# Mutational analysis of a minibinder against a mycobacterial Tox-REase-5 protein

The starting design was a 75-residue minibinder with three helices, modelled against a Tox-REase-5 domain-containing protein from Mycobacterium. It met a largely loop-formed surface with its first two helices and the long loop that followed them. All structures and binding effects described here were computed, not measured.

Target sequence: MSERAAQYQTQITGHPARTEAYRVDGVDFDGFKDGALIEVKSYYSNLIENGQWKWFFSKQQNLIDQAKNQVRVAKGTPVRWVFAEAETMALMKKMFDDAGLEGMIGYVVVPPQ

Starting design: SFEKFKREFREEFGNTSIEDYQKAHDDLQKMLDTGLADFPPDDDEDDGVDIYSNPEDIRAFMDFLKELIEEKKAQ

Binder Phe9, Phe13, Thr16, Asp20, Tyr21 and Ala24 surrounded target Trp55. Along helix 2, Ala24 and Leu28 met target Phe56, Met31 lay against target Asn46 and Leu47, and Lys23 and Asp27 formed salt bridges with target Glu49 and Lys54, respectively. In the long loop, Asp38 hydrogen-bonded to target Ser2 and Ser42, while Phe39 and Tyr52 both contacted target Leu47, Phe57 and Lys59.

Every mutation was in the binder. Each mutant was built from and compared with the working design, the best sequence up to that point.

## 1. Asp38Glu and Pro41Glu

Asp38Glu with Pro41Glu produced tighter predicted binding than the starting design. The longer Glu38 traded hydrogen bonds to target Ser2 and Ser42 for contact with Met1, keeping its backbone bond to Tyr44. Position 41 made no persistent contact before or after, although binder Pro40 now reached target Asn62. Neither mutation could be credited alone, and both were carried forward.

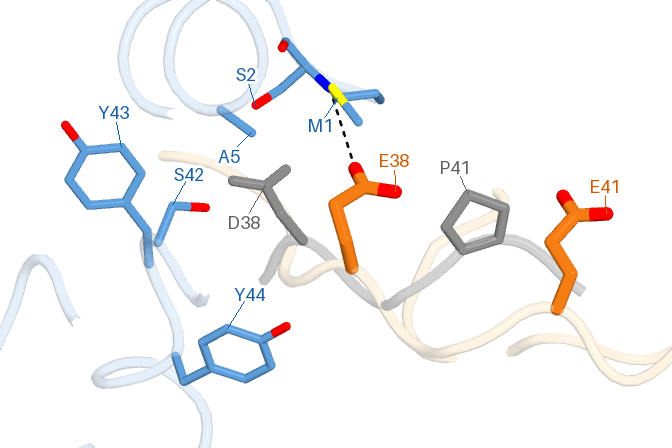
Asp38Glu and Pro41Glu near target Met1, Ser2, Ser42 and Tyr44, with old side chains gray, new ones orange and target residues blue. Throughout, dashed lines are the polar contacts of just the one model drawn; the text counts only contacts that most of the models share.

## 2. Leu36Pro

The Leu36Pro mutant was predicted to bind the target worse. Leu36 had only grazed target Ser2 and Tyr43, but with proline the pose shifted, and neighboring binder residues lost contacts with target Met1, Arg4 and Tyr44. Proline's restricted backbone may have distorted the loop. Leu36 was retained.

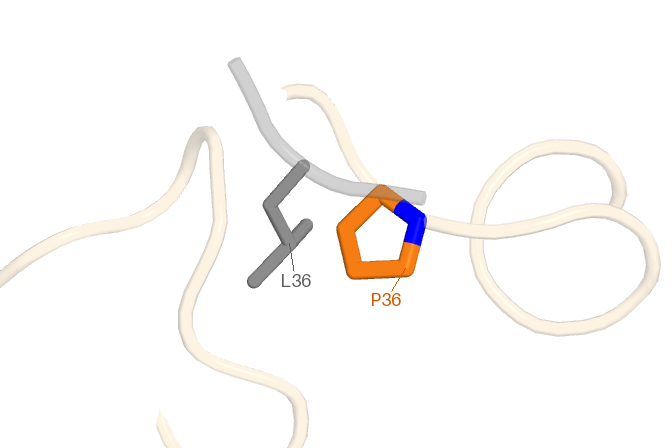
Leu36Pro, with no target residue near enough to be drawn.

## 3. Phe39Glu

For Phe39Glu, the prediction was a gain in affinity. Phe39 had rested against target Tyr44, Leu47, Phe57, Lys59 and Leu63, whereas glutamate merely brushed Tyr44, so its own contacts did not explain the gain. The loop may have settled more favorably, since binder Leu36, Ala37 and Glu38 acquired contacts with target Arg4, Leu47 and Ala5, although others were lost. The mutation joined the working design.

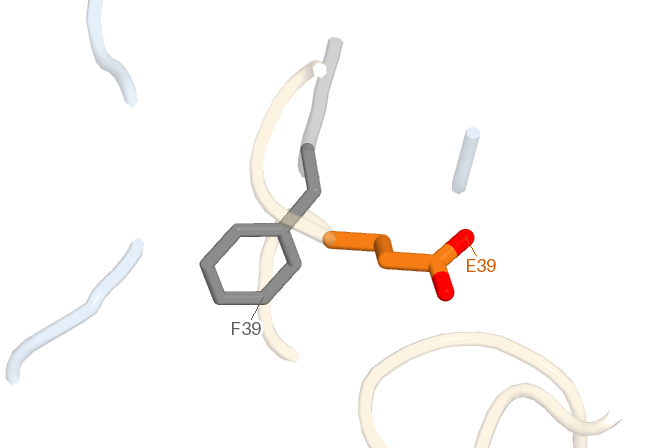
Phe39Glu, with the old binder laid onto the new pose and no target residue close enough to be drawn.

## 4. Glu41Asp and Tyr52Thr

Glu41Asp with Tyr52Thr produced much looser predicted binding than the working design. Tyr52 had covered target Leu47, Phe57 and Lys59 and hydrogen-bonded to the Ser58 backbone, but the small threonine scarcely reached this patch. Shortening Glu41 also removed a hydrogen bond it had by then formed with target Gln66. Either loss could have contributed, and neither mutation was kept.

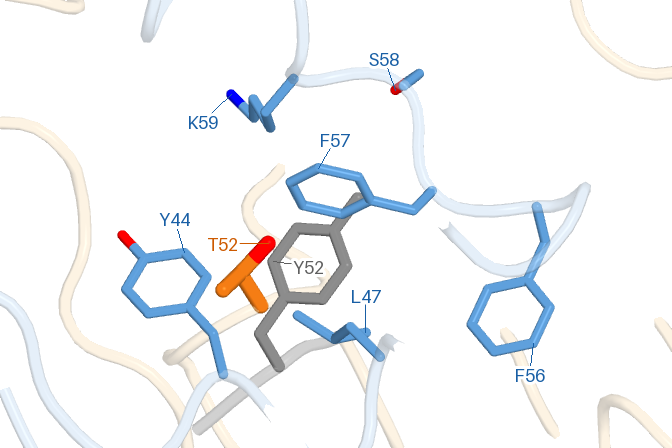
Tyr52Thr beside target Leu47, Phe57, Ser58 and Lys59.

## 5. Ala37Gly

The Ala37Gly mutant was predicted to bind better. Position 37 gave up contact with target Leu47 and instead hydrogen-bonded through its backbone to target Ser2. Binder Leu36, Glu38 and Glu39 gained hydrogen bonds to target Ser2, Tyr44 and Met1, respectively. Glycine's small size and backbone freedom probably let the loop lie along the start of the target chain. The mutation was carried forward.

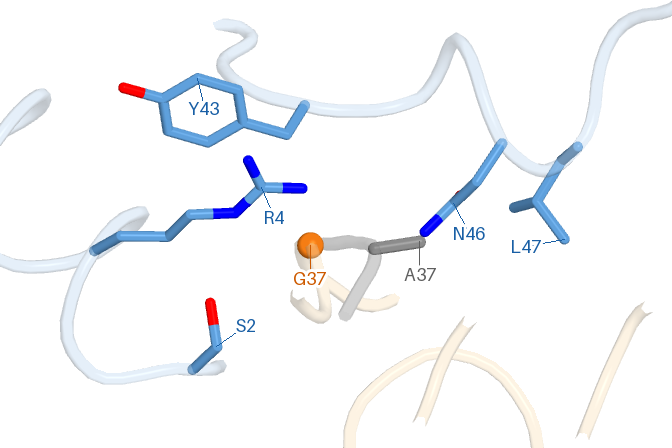
Ala37Gly with target Ser2, Arg4, Tyr43, Asn46 and Leu47.

## 6. Phe9Tyr and Gly37Gln

For Phe9Tyr with Gly37Gln, the computed result was a loss in affinity. In helix 1, position 9 exchanged contact with target Trp55 for a hydrogen bond to the Phe56 backbone. Gln37 engaged the target from Tyr43 to Leu47, but the loop lost hydrogen bonds to target Met1 and Ser2. The new contacts apparently did not compensate, although the two effects could not be separated. Both mutations were discarded.

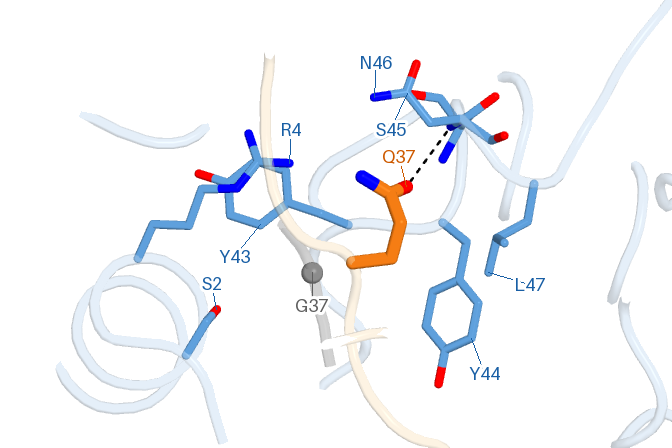
Gly37Gln with target Ser2, Arg4 and Tyr43 through Leu47.

## 7. Glu38Asp

Glu38Asp produced looser predicted binding than the working design. Aspartate kept the hydrogen bonds to target Ser42 but no longer reached Met1 or Lys41, and it touched Tyr44 without hydrogen-bonding to it. Because the charge was unchanged, this reversion suggested that glutamate's extra methylene supplied useful reach. Glu38 stayed.

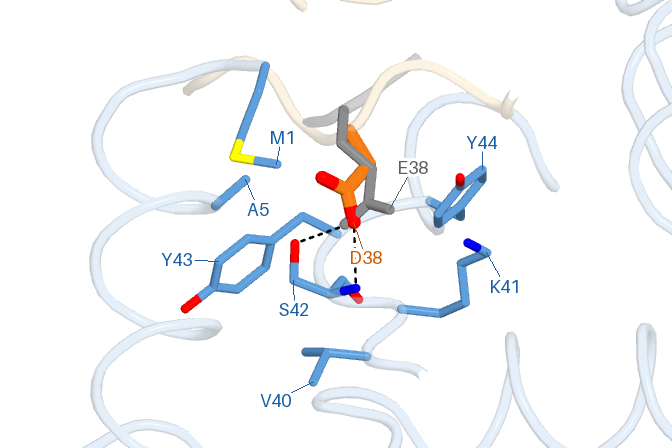
Glu38Asp among target Met1, Lys41, Ser42 and Tyr44.

## 8. Tyr52Ala

The Tyr52Ala mutant was predicted to bind far worse. Alanine retained only a marginal contact with target Leu47, losing Phe57, Lys59 and the hydrogen bond to Ser58. This single mutation isolated the importance of Tyr52, whose ring and hydroxyl seemed suited to a largely nonpolar patch edged by exposed backbone. Tyrosine was retained.

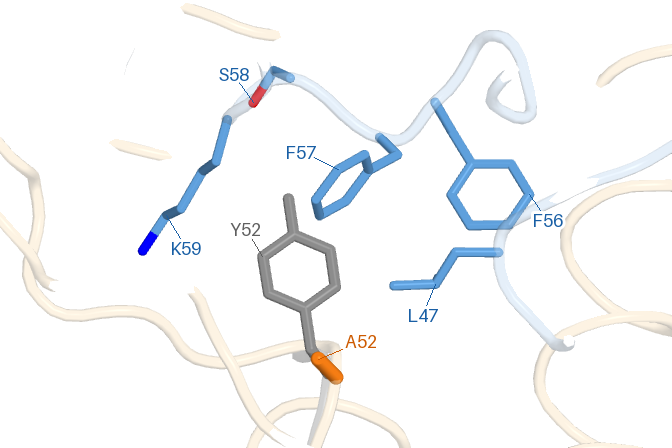
Tyr52Ala facing target Leu47 and Phe56 through Lys59.

## 9. Met31Ser and Pro40Glu

For Met31Ser with Pro40Glu, the prediction was a large loss in affinity. Ser31 hydrogen-bonded to target Asn46 but lacked methionine's contact with Leu47. Pro40 had by now settled against target Tyr44, Phe57, Lys59 and Leu63, where binder Phe39 once sat. Glutamate instead formed a salt bridge with target Lys41 and a hydrogen bond with Tyr44. Polar bonds appeared to be a poor exchange for nonpolar contact at one or both sites, and the pair was rejected.

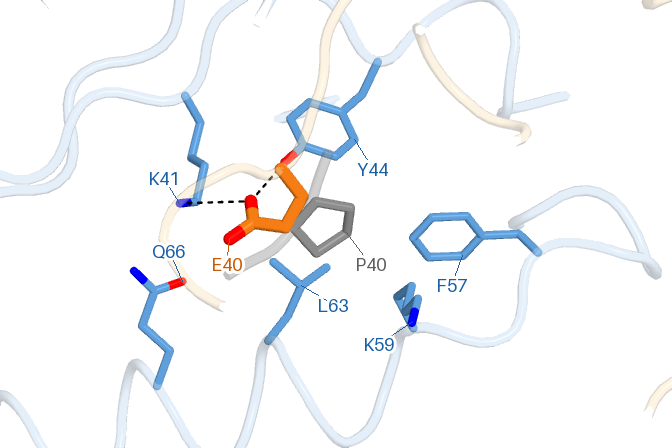
Pro40Glu with target Lys41, Tyr44, Phe57, Lys59 and Leu63.

## 10. Gly37Val and Glu38Asp

Gly37Val with Glu38Asp produced much looser modelled binding. Valine leaned against target Tyr44 and Leu47 in place of glycine's bonds to Ser2, while Asp38 held only target Ser42. The drop exceeded that for Glu38Asp alone, suggesting that a branched side chain at position 37 added its own penalty. Neither mutation was kept.

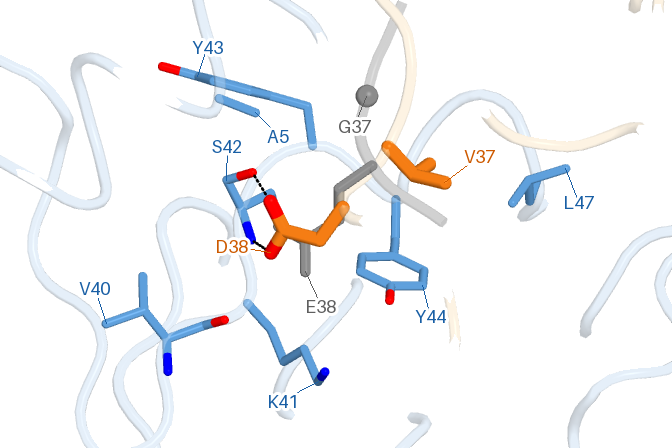
Gly37Val and Glu38Asp near target Lys41, Ser42, Tyr44 and Leu47.

## 11. Asp42Gln

The Asp42Gln mutant was predicted to bind about equally well. Both side chains only skimmed target Asn62, so the charge at this loop position seemed to matter little. Binder Pro40 lost contact with target Tyr44 without evident cost. The working design was unchanged.

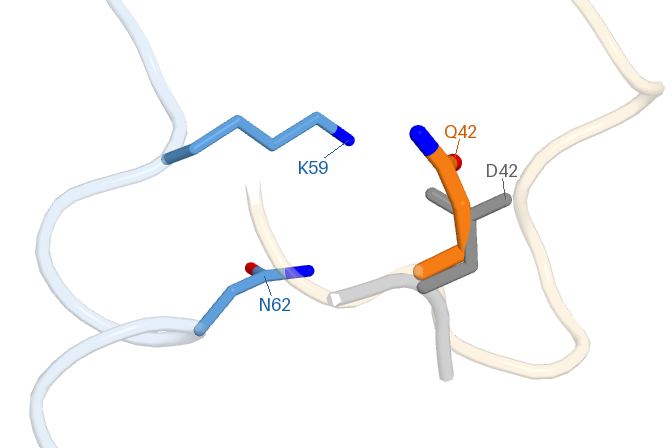
Asp42Gln beside target Lys59 and Asn62.

## 12. Glu19Ala

For Glu19Ala, the prediction was no real difference in affinity. Neither residue at this helix 2 position consistently touched the target, which probably explained the tolerance. A salt bridge appeared between binder Asp42 and target Lys59 but brought no clear benefit. The mutation was not adopted.

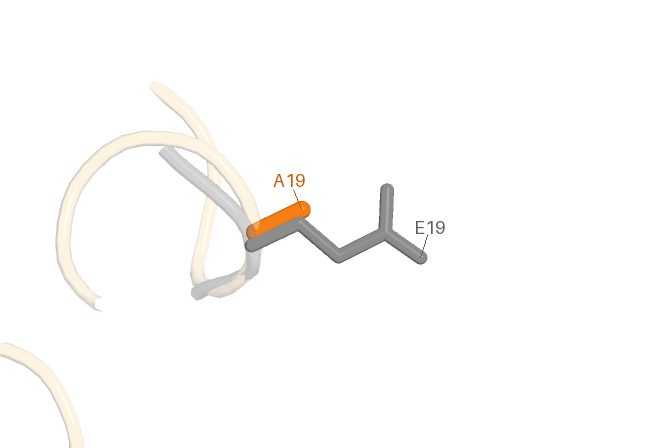
Glu19Ala, with no target residue close enough to appear.

## 13. Asp20Val and Tyr52Glu

Asp20Val with Tyr52Glu produced far looser predicted binding. Contacts at the mutated positions did not explain this: Val20 still met target Trp55, and Glu52 kept tyrosine's partners. A carboxylate may have been a poor substitute for an aromatic ring beside target Leu47 and Phe57. Binder Thr16 and Tyr21 also lost contact with Trp55, so either site could have been responsible. Both mutations were discarded.

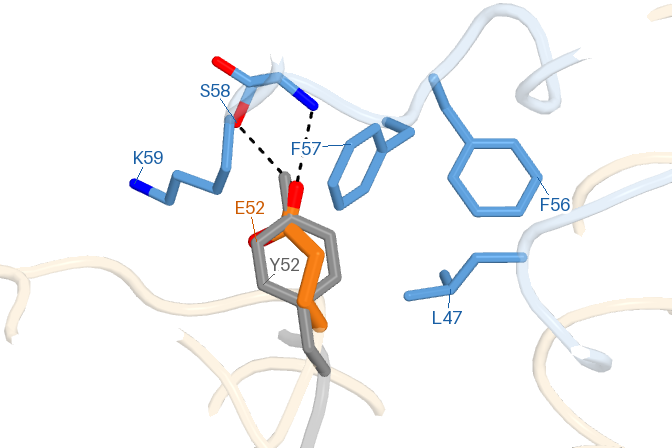
Tyr52Glu against target Leu47, Phe57, Ser58 and Lys59.

## 14. Tyr21Phe

The Tyr21Phe mutant was expected to bind about as well as the working design. Either ring at this helix 2 position rested against target Trp55, suggesting that the hydroxyl was dispensable. Tyr21 was left in place.

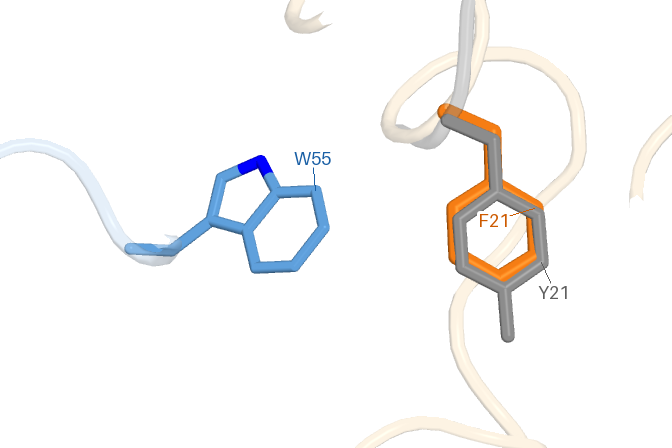
Tyr21Phe next to target Trp55.

## 15. Pro40Trp

For Pro40Trp, the computed result was a large loss in affinity. Tryptophan contacted target Tyr44, Phe57, Lys59 and Leu63, as proline had, but the adjacent binder Glu41 lost its hold on target Asn62 and Gln66. The bulky indole, or the loss of proline's rigidity, may have displaced this part of the loop. Pro40 was retained.

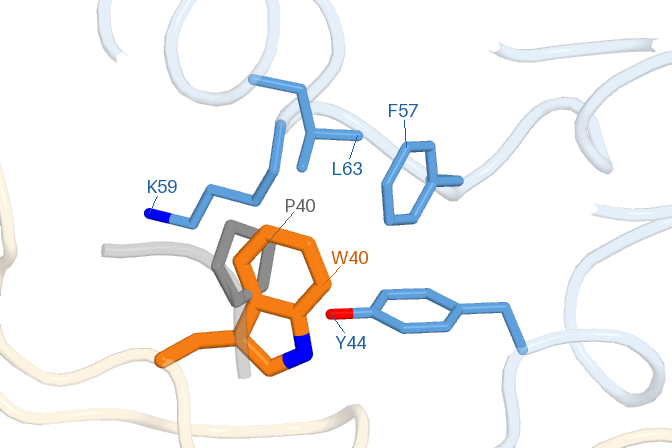
Pro40Trp with target Tyr44, Phe57, Lys59 and Leu63, the old binder laid onto the new pose.

## 16. Glu38Asn

Glu38Asn produced much looser predicted binding than the working design. Asparagine still touched target Met1 and Tyr44 and bonded to Ser42, but it lost the Lys41 contact and the hydrogen bonds to Tyr44 and the Ser42 backbone. It fared worse than the similarly sized aspartate, suggesting that negative charge mattered as well as length, perhaps because target Lys41 was nearby. The mutation was rejected.

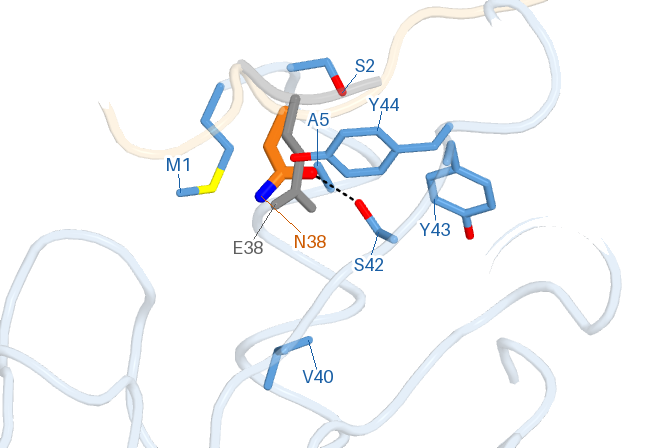
Glu38Asn among target Met1, Ser2, Ser42 and Tyr44.

## The resulting design

The best design overall was mutant 5, which carried Ala37Gly, Asp38Glu, Phe39Glu and Pro41Glu, all in the long loop. It was predicted to bind far better than the starting design, and its interface was modelled with confidence.

Final design: SFEKFKREFREEFGNTSIEDYQKAHDDLQKMLDTGLGEEPEDDDEDDGVDIYSNPEDIRAFMDFLKELIEEKKAQ

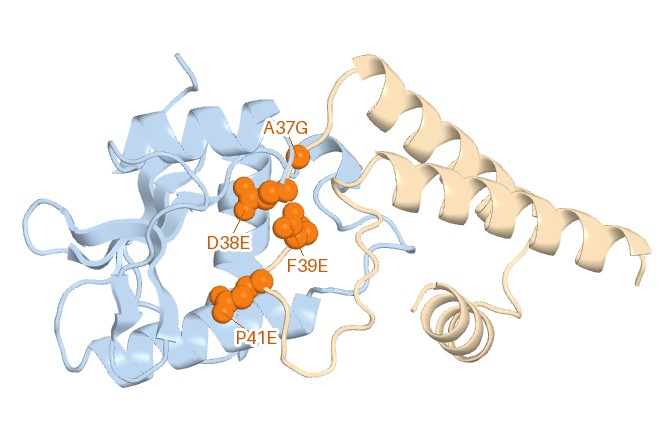
The whole final complex, with the target pale blue, the binder pale orange and side chains that differ from the start as orange spheres.

## What this target wants from a binder

The favored models enclosed target Trp55 and Phe56 mainly with aromatic and aliphatic binder residues: Phe9, Phe13, Tyr21, Ala24, Leu28 and Phe61. Beside them, binder Met31 covered target Leu47, and binder Lys23 and Asp27 supplied salt bridges. Most of these positions were never mutated alone, so their roles rested on modelled contacts.

In the binder's long loop, the predictions favored glycine at 37 for backbone bonding to target Ser2, a long acidic side chain at 38 near target Lys41, Ser42 and Tyr44, and a compact proline at 40. They strongly favored tyrosine at 52, over target Leu47, Phe57 and Lys59. Glutamate was preferred to phenylalanine at 39, and Glu41 reached target Gln66, though its contribution was never isolated. Binder positions 19 and 42 tolerated the changes tried, as did removal of the Tyr21 hydroxyl.

The predictions argued against proline at 36, a shorter or neutral residue at 38, tryptophan at 40 and loss of the ring at 52. On the evidence of paired mutations only, they also disfavored glutamine or valine at 37 and polar replacements at 31 and 40. Overall, they favored a loop that fitted the target closely and kept its nonpolar anchors at 40 and 52 over one that simply added bulk or polar bonds.